Substitutions in a minibinder against a Collinsella PqqD family protein

The target was a PqqD family protein from Collinsella, with the sequence: MGERRQDIGVGALLFESEPDEERLCIEARMLTDGGMVIHQESEGDLTLWCFEESPHRVDTVLGHEAVRGLAEYFHVDTTEQLVEVLVMEFCGYDAAVRVRRLLKRLELAYEVHEHPVVR

The starting minibinder had the sequence: SYRRERLRDFFQVFASQAFKYKRLVRQGRDPDEAFREVATELLRLVREQGFQDLGISDEEIVEQLERFRN

Predicted structure:
């Protein structure tokens, strides 16, 4: 088995809320094994109302094949180029949802890891 | 579960309008006009994306959006 997939090589911020707003942060993290995580974290009264927990974290996890599929779709060759495209195409409060919708449309596999897991 | 997935999508839609409200007021819009605009759009998006199956009423959605503006 390979190394843990928690190593972060290249990453970028896709969205961060203002200090006077519900805390919401979305970032892309490229993993050294060729995978990617789109990490979303929120905290506040809206988060608590929706999920009955705060803070709340959602990871959209792509393996190497899905990352390669995205790179092919966007016609880029490097992880740095892919991250730059993700920032340009997906920045915003709904970045993670839009990435998941694209992955579904392209039939690329991903997993969603929600923390806390179940209510 | 399927409900949790829908709830995550709903959260993004709700948050988008709550953040838009703050932006509009920050830019000088009348708060009551801004709230009416985002509440109307939020309810439209809820219907368009089929979030009614979450069992959250229009009244509860507007009430929570109102709490956010305070």
């Amino acid at each position: 088995m390979g190394e843990r997939r928690q190593d972060i090589g290249v990453g970028a911020l896709l969205f961060e809320s203002e200090p006077d707003e519900e805390r919401l942060c979305i970032e892309a993290r490229m993993l050294t094994d060729g995978g990617m995580v789109i990490h979303q974290e929120s905290e506040g009264d809206l988060t608590l109302w929706c999920f009955e927990e705060s803070p709340h974290r959602v990871d959209t996890v792509l393996g190497h094949e899905a990352v390669r599929g995205l790179a092919e779709y966007f016609h880029v060759d490097t992880t740095e180029q892919l991250v730059e495209v993700l920032v340009m195409e997906f920045c915003g409060y709904d970045a993670a949802v839009r990435v998941r919708r694209l992955l579904k449309r392209l039939e690329l596999a991903y997993e969603v890891h929600e923390h806390p897991v179940v209510r | 579960s399927y409900r949790r997935e829908r709830l995550r999508d709903f959260f993004q839609v709700f948050a988008s309008q709550a953040f838009k409200y703050k932006r509009l007021v920050r830019q000088g819009r009348d708060p009551d006009e801004a709230f009416r605009e985002v509440a109307t759009e939020l309810l439209r998006l809820v219907r368009e994306q089929g979030f009614q199956d979450l069992g959250i009423s229009d009244e509860e959605i507007v009430e929570q959006l109102e709490r956010f503006r305070n």

All structures and changes in binding described here were computed predictions, not measurements.

The first candidate carried S16G in the binder's first helix, where the serine had rested against target Y93. Predicted affinity rose sharply. The glycine only grazed Y93, while binder F11 gained contact with target T47 and binder Q12 with target D94. Removing the side chain probably let the helix settle closer to the target, outweighing the usual cost of glycine in a helix. This design became the baseline, the running best on which further substitutions were made.

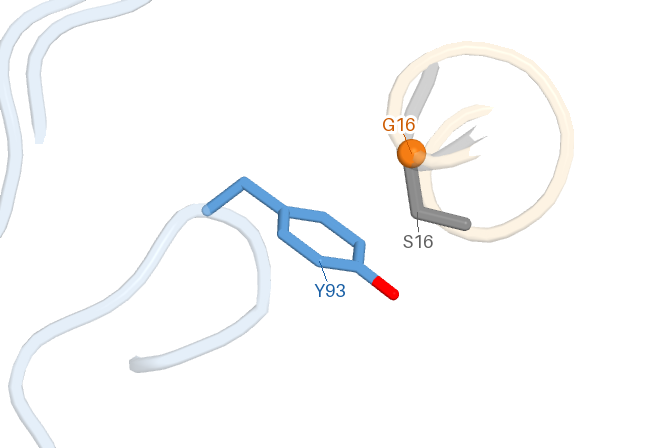
S16G beside target Y93, with the old side chain in gray, the new residue in orange and the target in blue. Throughout, dashed lines are the polar contacts of just the one model drawn; some don't hold up in repeat predictions, and the text doesn't count them.

In the third helix, E60A replaced a glutamate that had lain against target W49 and hydrogen bonded to it. The result was a better predicted binder, and the substitution was kept. The alanine hardly reached W49, and binder R8 gained packing against target E114. The hydrogen bond may have been worth less than the cost of holding a charged group against the largely nonpolar indole.

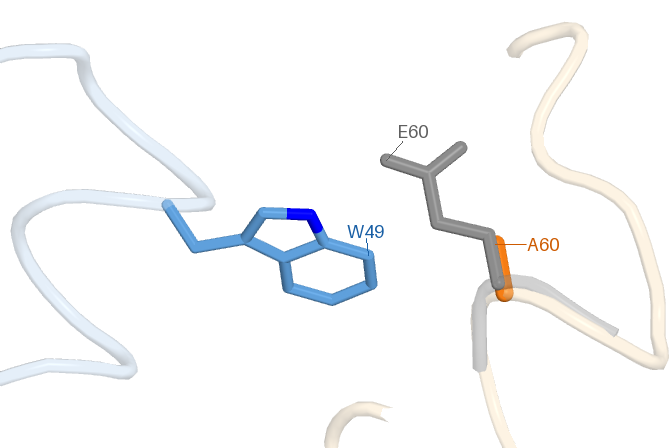
E60A next to target W49.

D9E lengthened an acidic side chain in the first helix that had only brushed target V97 and R100. Predicted affinity was essentially unchanged, and D9 stayed. The glutamate found no lasting partner, although binder L7 now met target F51, so the extra reach apparently offered little.

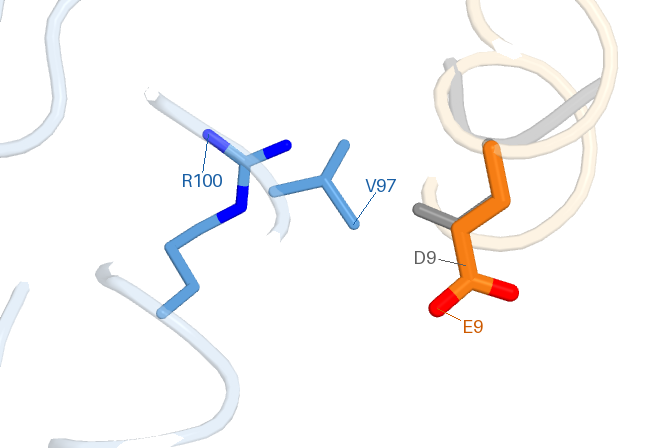
D9E with target V97 and R100.

V38T altered a second-helix residue that had no stable contact with the target. The candidate was about level with the baseline in predicted affinity and was not adopted. Threonine, similar to valine in shape, likewise stayed clear of the interface.

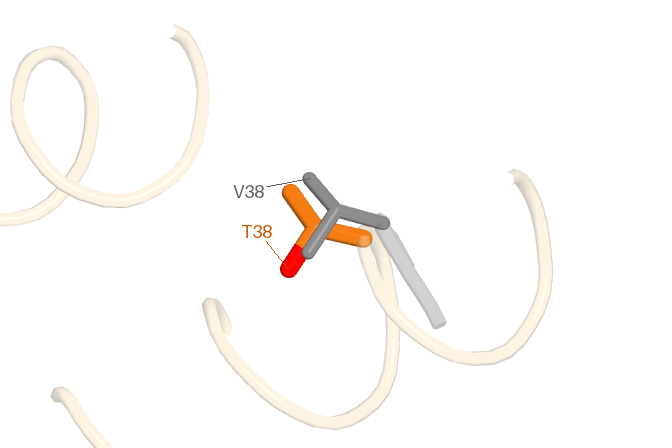
V38T, with no target residue near enough to be shown.

F11Q replaced a first-helix phenylalanine whose ring had nestled among target S42, L46, T47, C50 and F51. Predicted affinity fell steeply, and F11 was retained. The glutamine touched only F51, and the binder shifted: its R8 left target F51 and V58, its F10 left target W49, and its D9 formed a salt bridge with target R100. A flexible, polar amide presumably could not fill the mostly hydrophobic pocket that held the helix in place.

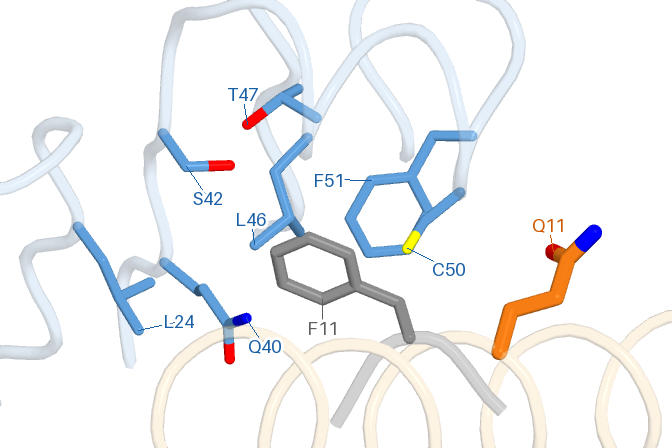
F11Q amid target S42, L46, T47, C50 and F51.

The next candidate combined Y2R/F11Q/Q64M. Binder Y2 had lacked a regular partner, F11 had occupied its pocket, and Q64, in the third helix, had leaned on target W49. This was a far poorer predicted binder and was set aside. R2 made no lasting contact, M64 scarcely met W49, and Q11 again held only target F51 as the binder moved. F11Q alone had caused a large loss, so the effects of the other two substitutions could not be judged.

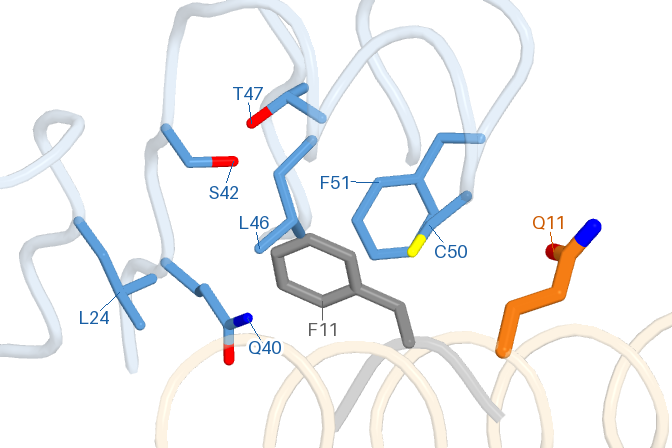
F11Q from Y2R/F11Q/Q64M, with target S42, L46, T47, C50 and F51.

F14M exchanged another first-helix phenylalanine, which had lain across target L46 and W49. Predicted affinity held steady, leaving the baseline as it was. Methionine reached the same residues, suggesting that a flexible hydrophobic chain served here as well as a ring.

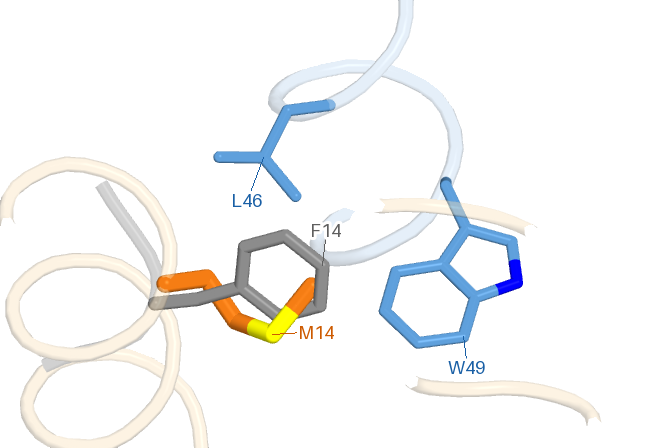
F14M against target L46 and W49.

A60T enlarged the alanine that sat just within reach of target W49. Predicted affinity fell, so the alanine remained. Threonine made equally little contact with W49. Elsewhere, binder R67 lost a salt bridge to target D45, binder F68 moved from target E22 to D45, and binder K22 gained a hydrogen bond to the backbone of target D20. A beta-branched residue suits a helix less well than alanine and may have disturbed the seating of the third helix.

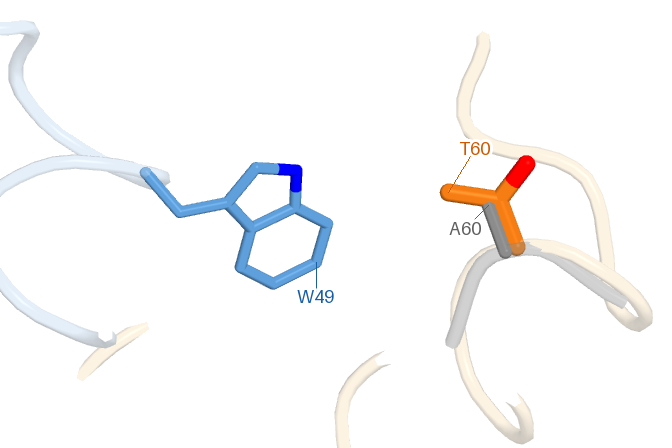
A60T near target W49.

Q12T/F14M/F68L changed the first and third helices together. Binder Q12 had hydrogen bonded to target Q40 and the backbone of Y93 while touching D94 and V97. Binder F14 had contacted target L46 and W49, and binder F68 target E22 and L46. Predicted affinity rose, and all three substitutions entered the baseline. T12 gave up the hydrogen bonds but sat against target Y93, D94 and V97, M14 preserved the old contacts, and L68 kept only target L46. Binder K22 also bonded to the backbone of target D20. Since F14M alone had been neutral, the gain plausibly came from position 12 or 68, but no single substitution could be credited.

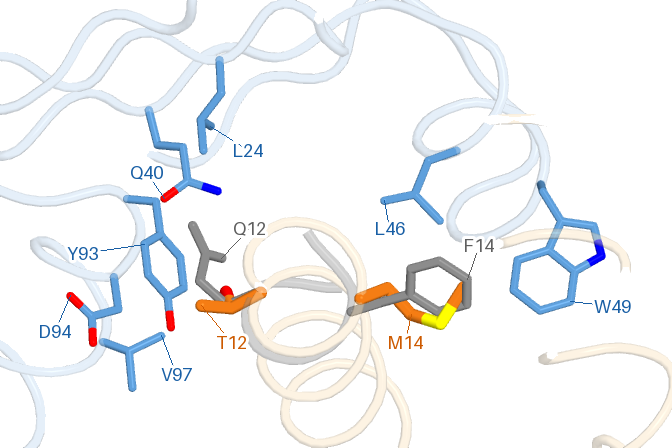
Q12T and F14M with target Q40, L46, W49, Y93, D94 and V97.

F11H put an imidazole in place of the phenyl ring enclosed by target S42, L46, T47, C50 and F51. The candidate was a much poorer predicted binder and was discarded. Histidine retained only C50 and F51. The binder changed position, its R4 losing a salt bridge to target E114 and its F10 parting from target W49 and C50. Aromaticity was apparently not enough when the ring was smaller and more polar.

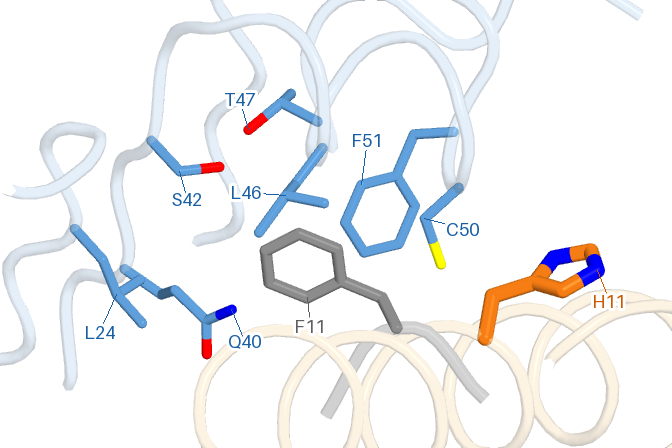
F11H among target S42, L46, T47, C50 and F51.

R8Q removed the charge from a first-helix residue that had lain along target F51 and V58 and paired with E114, close to the target's positively charged R100. There was no appreciable change in predicted affinity, and R8 stayed. Glutamine kept the packing and hydrogen bonded to R100, while binder R26 gained a salt bridge to target D20. The new bonds and the relief of repulsion may have offset the lost ion pair.

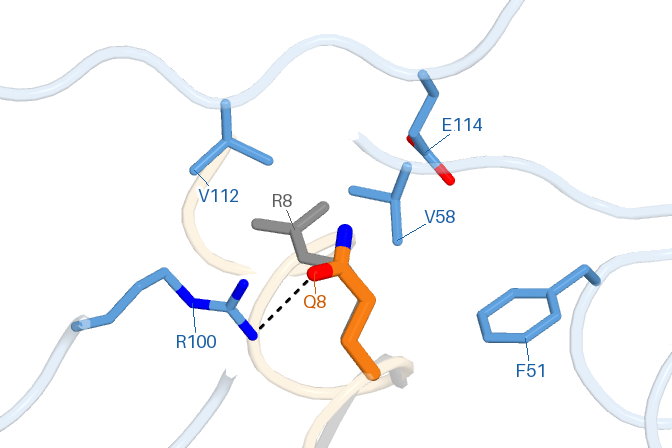
R8Q with target F51, V58, R100 and E114.

In F11R/R26Y/L68F, the substitutions fell on the pocket phenylalanine, a first-helix arginine paired with target E21, and a leucine touching target L46. Predicted affinity fell far below the baseline, and none was kept. In a displaced binder, R11 contacted only target C50, Y26 skimmed target D20, and F68 still met L46. The cost of burying a charge at position 11 was the likeliest cause, though losing the E21 salt bridge or restoring F68 could have contributed.

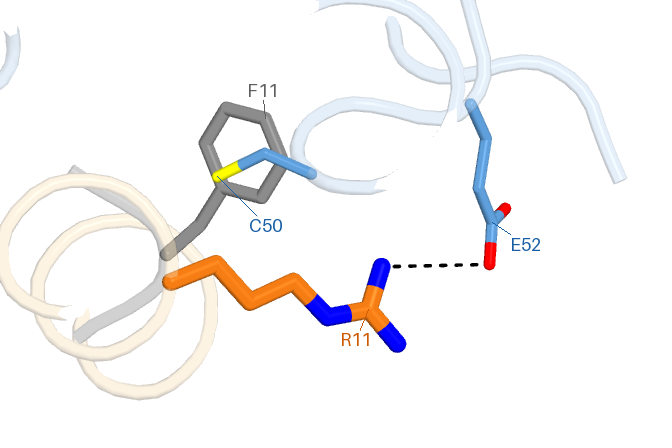
F11R with target C50 and E52, the earlier binder superposed on the candidate.

F11I placed an aliphatic side chain where the ring had met target S42, L46, T47, C50 and F51. It made a far poorer predicted binder and was not carried forward. Isoleucine preserved all of those contacts except S42, so the contacts explained little of so large a loss. The shorter, branched side chain probably filled the pocket less completely than a flat ring.

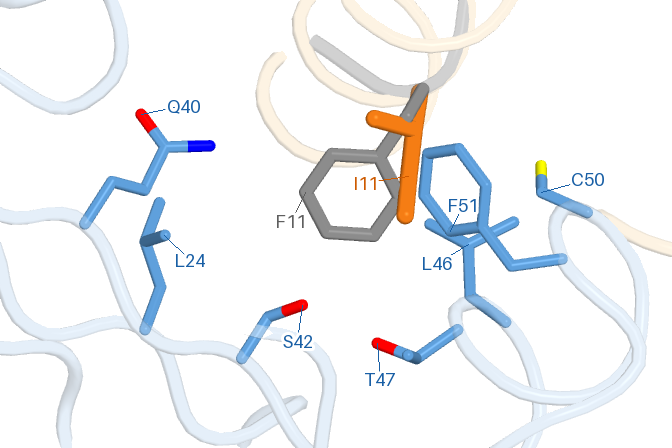
F11I surrounded by target S42, L46, T47, C50 and F51.

V38T was then made on the current baseline, in which the valine still lay away from the target. Predicted affinity again stayed about the same, and the valine remained. The threonine had no target partner, and a new salt bridge between binder R26 and target D20 brought no evident benefit.

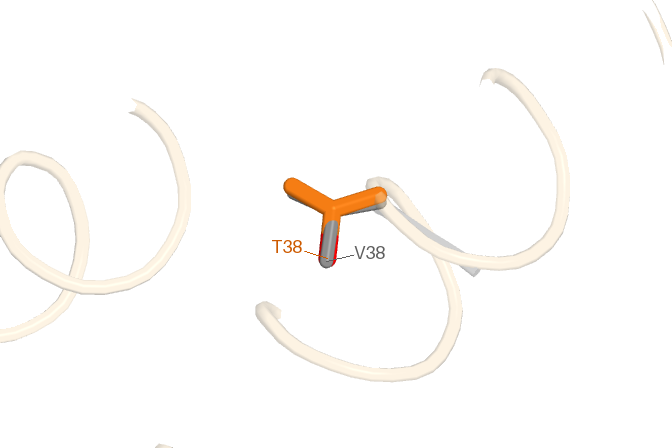
V38T on the later baseline, with no target residue in range.

F11H/M14V/Q64K altered the pocket phenylalanine, the methionine against target L46 and W49, and the glutamine against W49. A large fall in predicted affinity followed, and the baseline stood. H11 touched only target F51, while V14 and K64 each touched only W49. The binder slid, breaking the salt bridge from its R4 to target E114. This resembled F11H alone, so the other substitutions could not be assigned a cost.

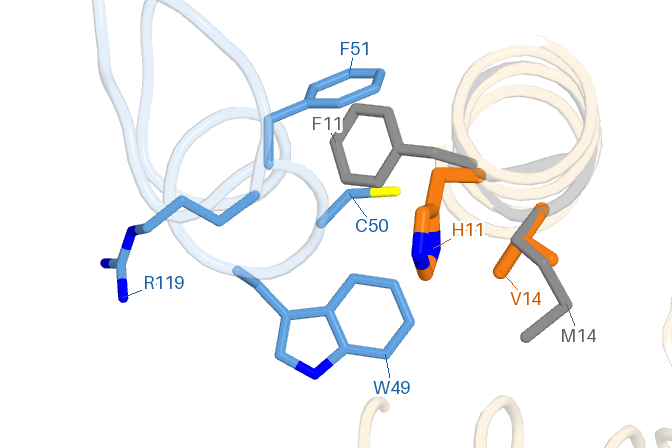
F11H and M14V with target W49, C50 and F51, the earlier binder superposed on the candidate.

E5D shortened a glutamate early in the first helix that had formed a salt bridge with target K104. The candidate was a comparable predicted binder and did not replace the baseline. Aspartate made no persistent contact, implying that this ion pair contributed little, as is common for salt bridges open to water.

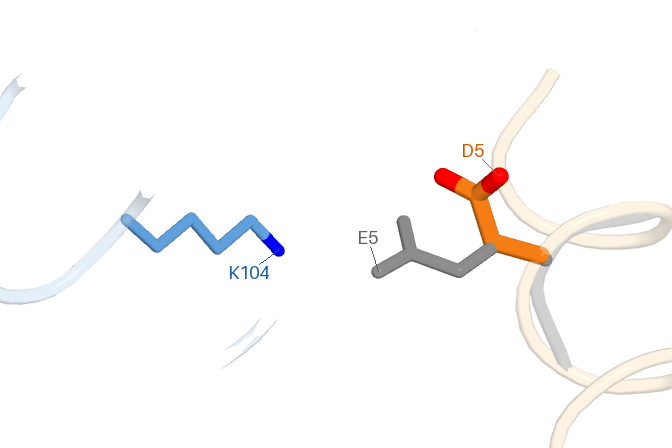
E5D and target K104.

F10Q/T12K/F19Y lay wholly in the first helix. Binder F10 had covered target W49 and C50, binder T12 had met target Y93, D94 and V97, and binder F19 had sat among target F15, S17, E21, L24 and Y93. Predicted affinity fell, and the candidate was dropped. Q10 made only glancing contact, and K12 kept its packing but brought a positive charge near target R101. Y19 retained the ring's contacts and added a hydrogen bond to the backbone of target E22. Lost hydrophobic contact or charge repulsion could have explained the decline, but the substitutions were not tested separately.

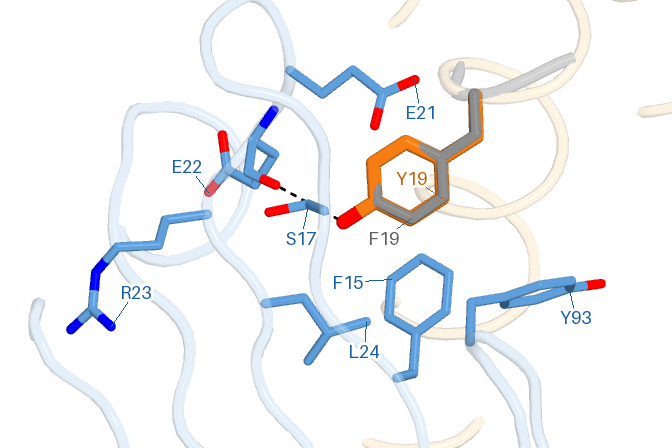
F19Y among target F15, S17, E21, E22, L24 and Y93.

F10M replaced the ring lying on target W49 and C50. Predicted affinity scarcely moved, and F10 was retained. Methionine touched only W49, which suggested that nonpolar contact with the tryptophan was sufficient here.

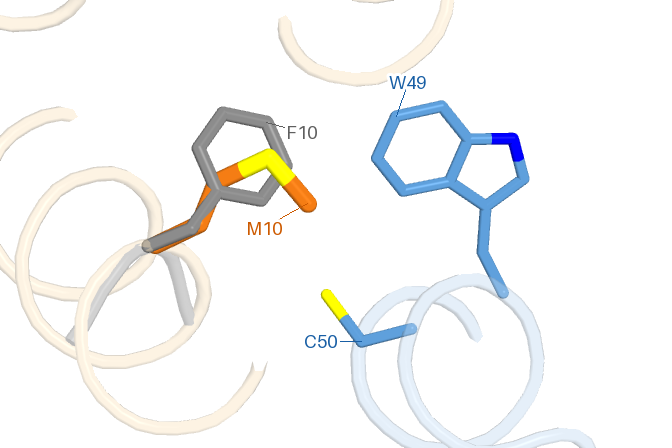
F10M beside target W49 and C50.

L68S put a small polar residue near the binder's C terminus, where leucine had touched target L46. The candidate was neither a better nor a poorer predicted binder, and L68 stayed. Serine had no stable contact, so packing at this position seemed dispensable. This pointed indirectly to Q12T as a source of the earlier gain, although removal of the bulky F68 remained a possible cause.

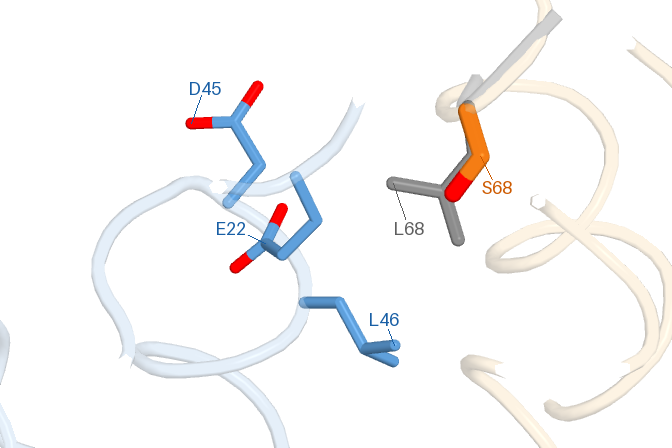
L68S with target E22, D45 and L46.

The best design overall carried Q12T/F14M/S16G/E60A/F68L. It was a far better predicted binder than the starting design, and its interface was modelled with confidence. Its sequence was: SYRRERLRDFFTVMAGQAFKYKRLVRQGRDPDEAFREVATELLRLVREQGFQDLGISDEAIVEQLERLRN

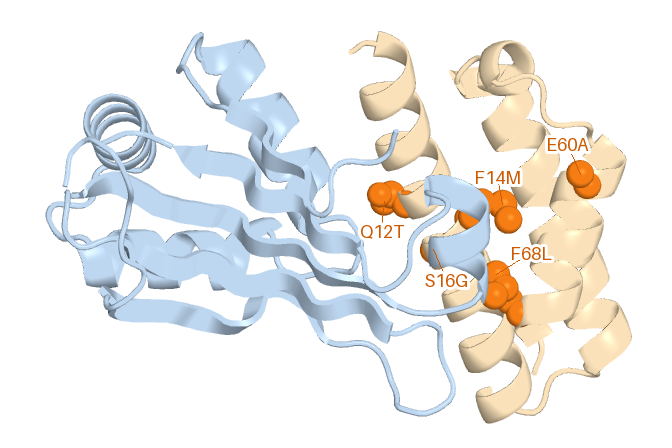
The final complex, with the target in pale blue, the binder in pale orange and the side chains that differ from the start as orange spheres.

Taken together, the predictions favored an interface carried by the binder's first helix, with phenylalanine at position 11 in the pocket formed by target S42, L46, T47, C50 and F51. Glutamine, histidine and isoleucine each lowered predicted affinity greatly, as did a combination containing arginine, so the site appeared to need a large, flat, nonpolar side chain. Small residues were preferred opposite two of the target's aromatic rings: glycine over serine at binder position 16, facing Y93, and alanine over glutamate or threonine at binder position 60, facing W49.

Around this core, binder positions 10 and 14 accepted either phenylalanine or methionine against target W49. Binder F19 made broad contact around target F15, L24 and Y93, though it was never varied alone. Threonine at position 12 belonged to a favored combination, whereas lysine there, near target R101, and a polar residue at position 10 belonged to a disfavored one. The salt bridges of binder E5 and R8 and the packing of binder L68 could each be given up with little predicted effect. Above all, the predictions favored leaving F11 intact and avoiding added bulk at positions 16 and 60.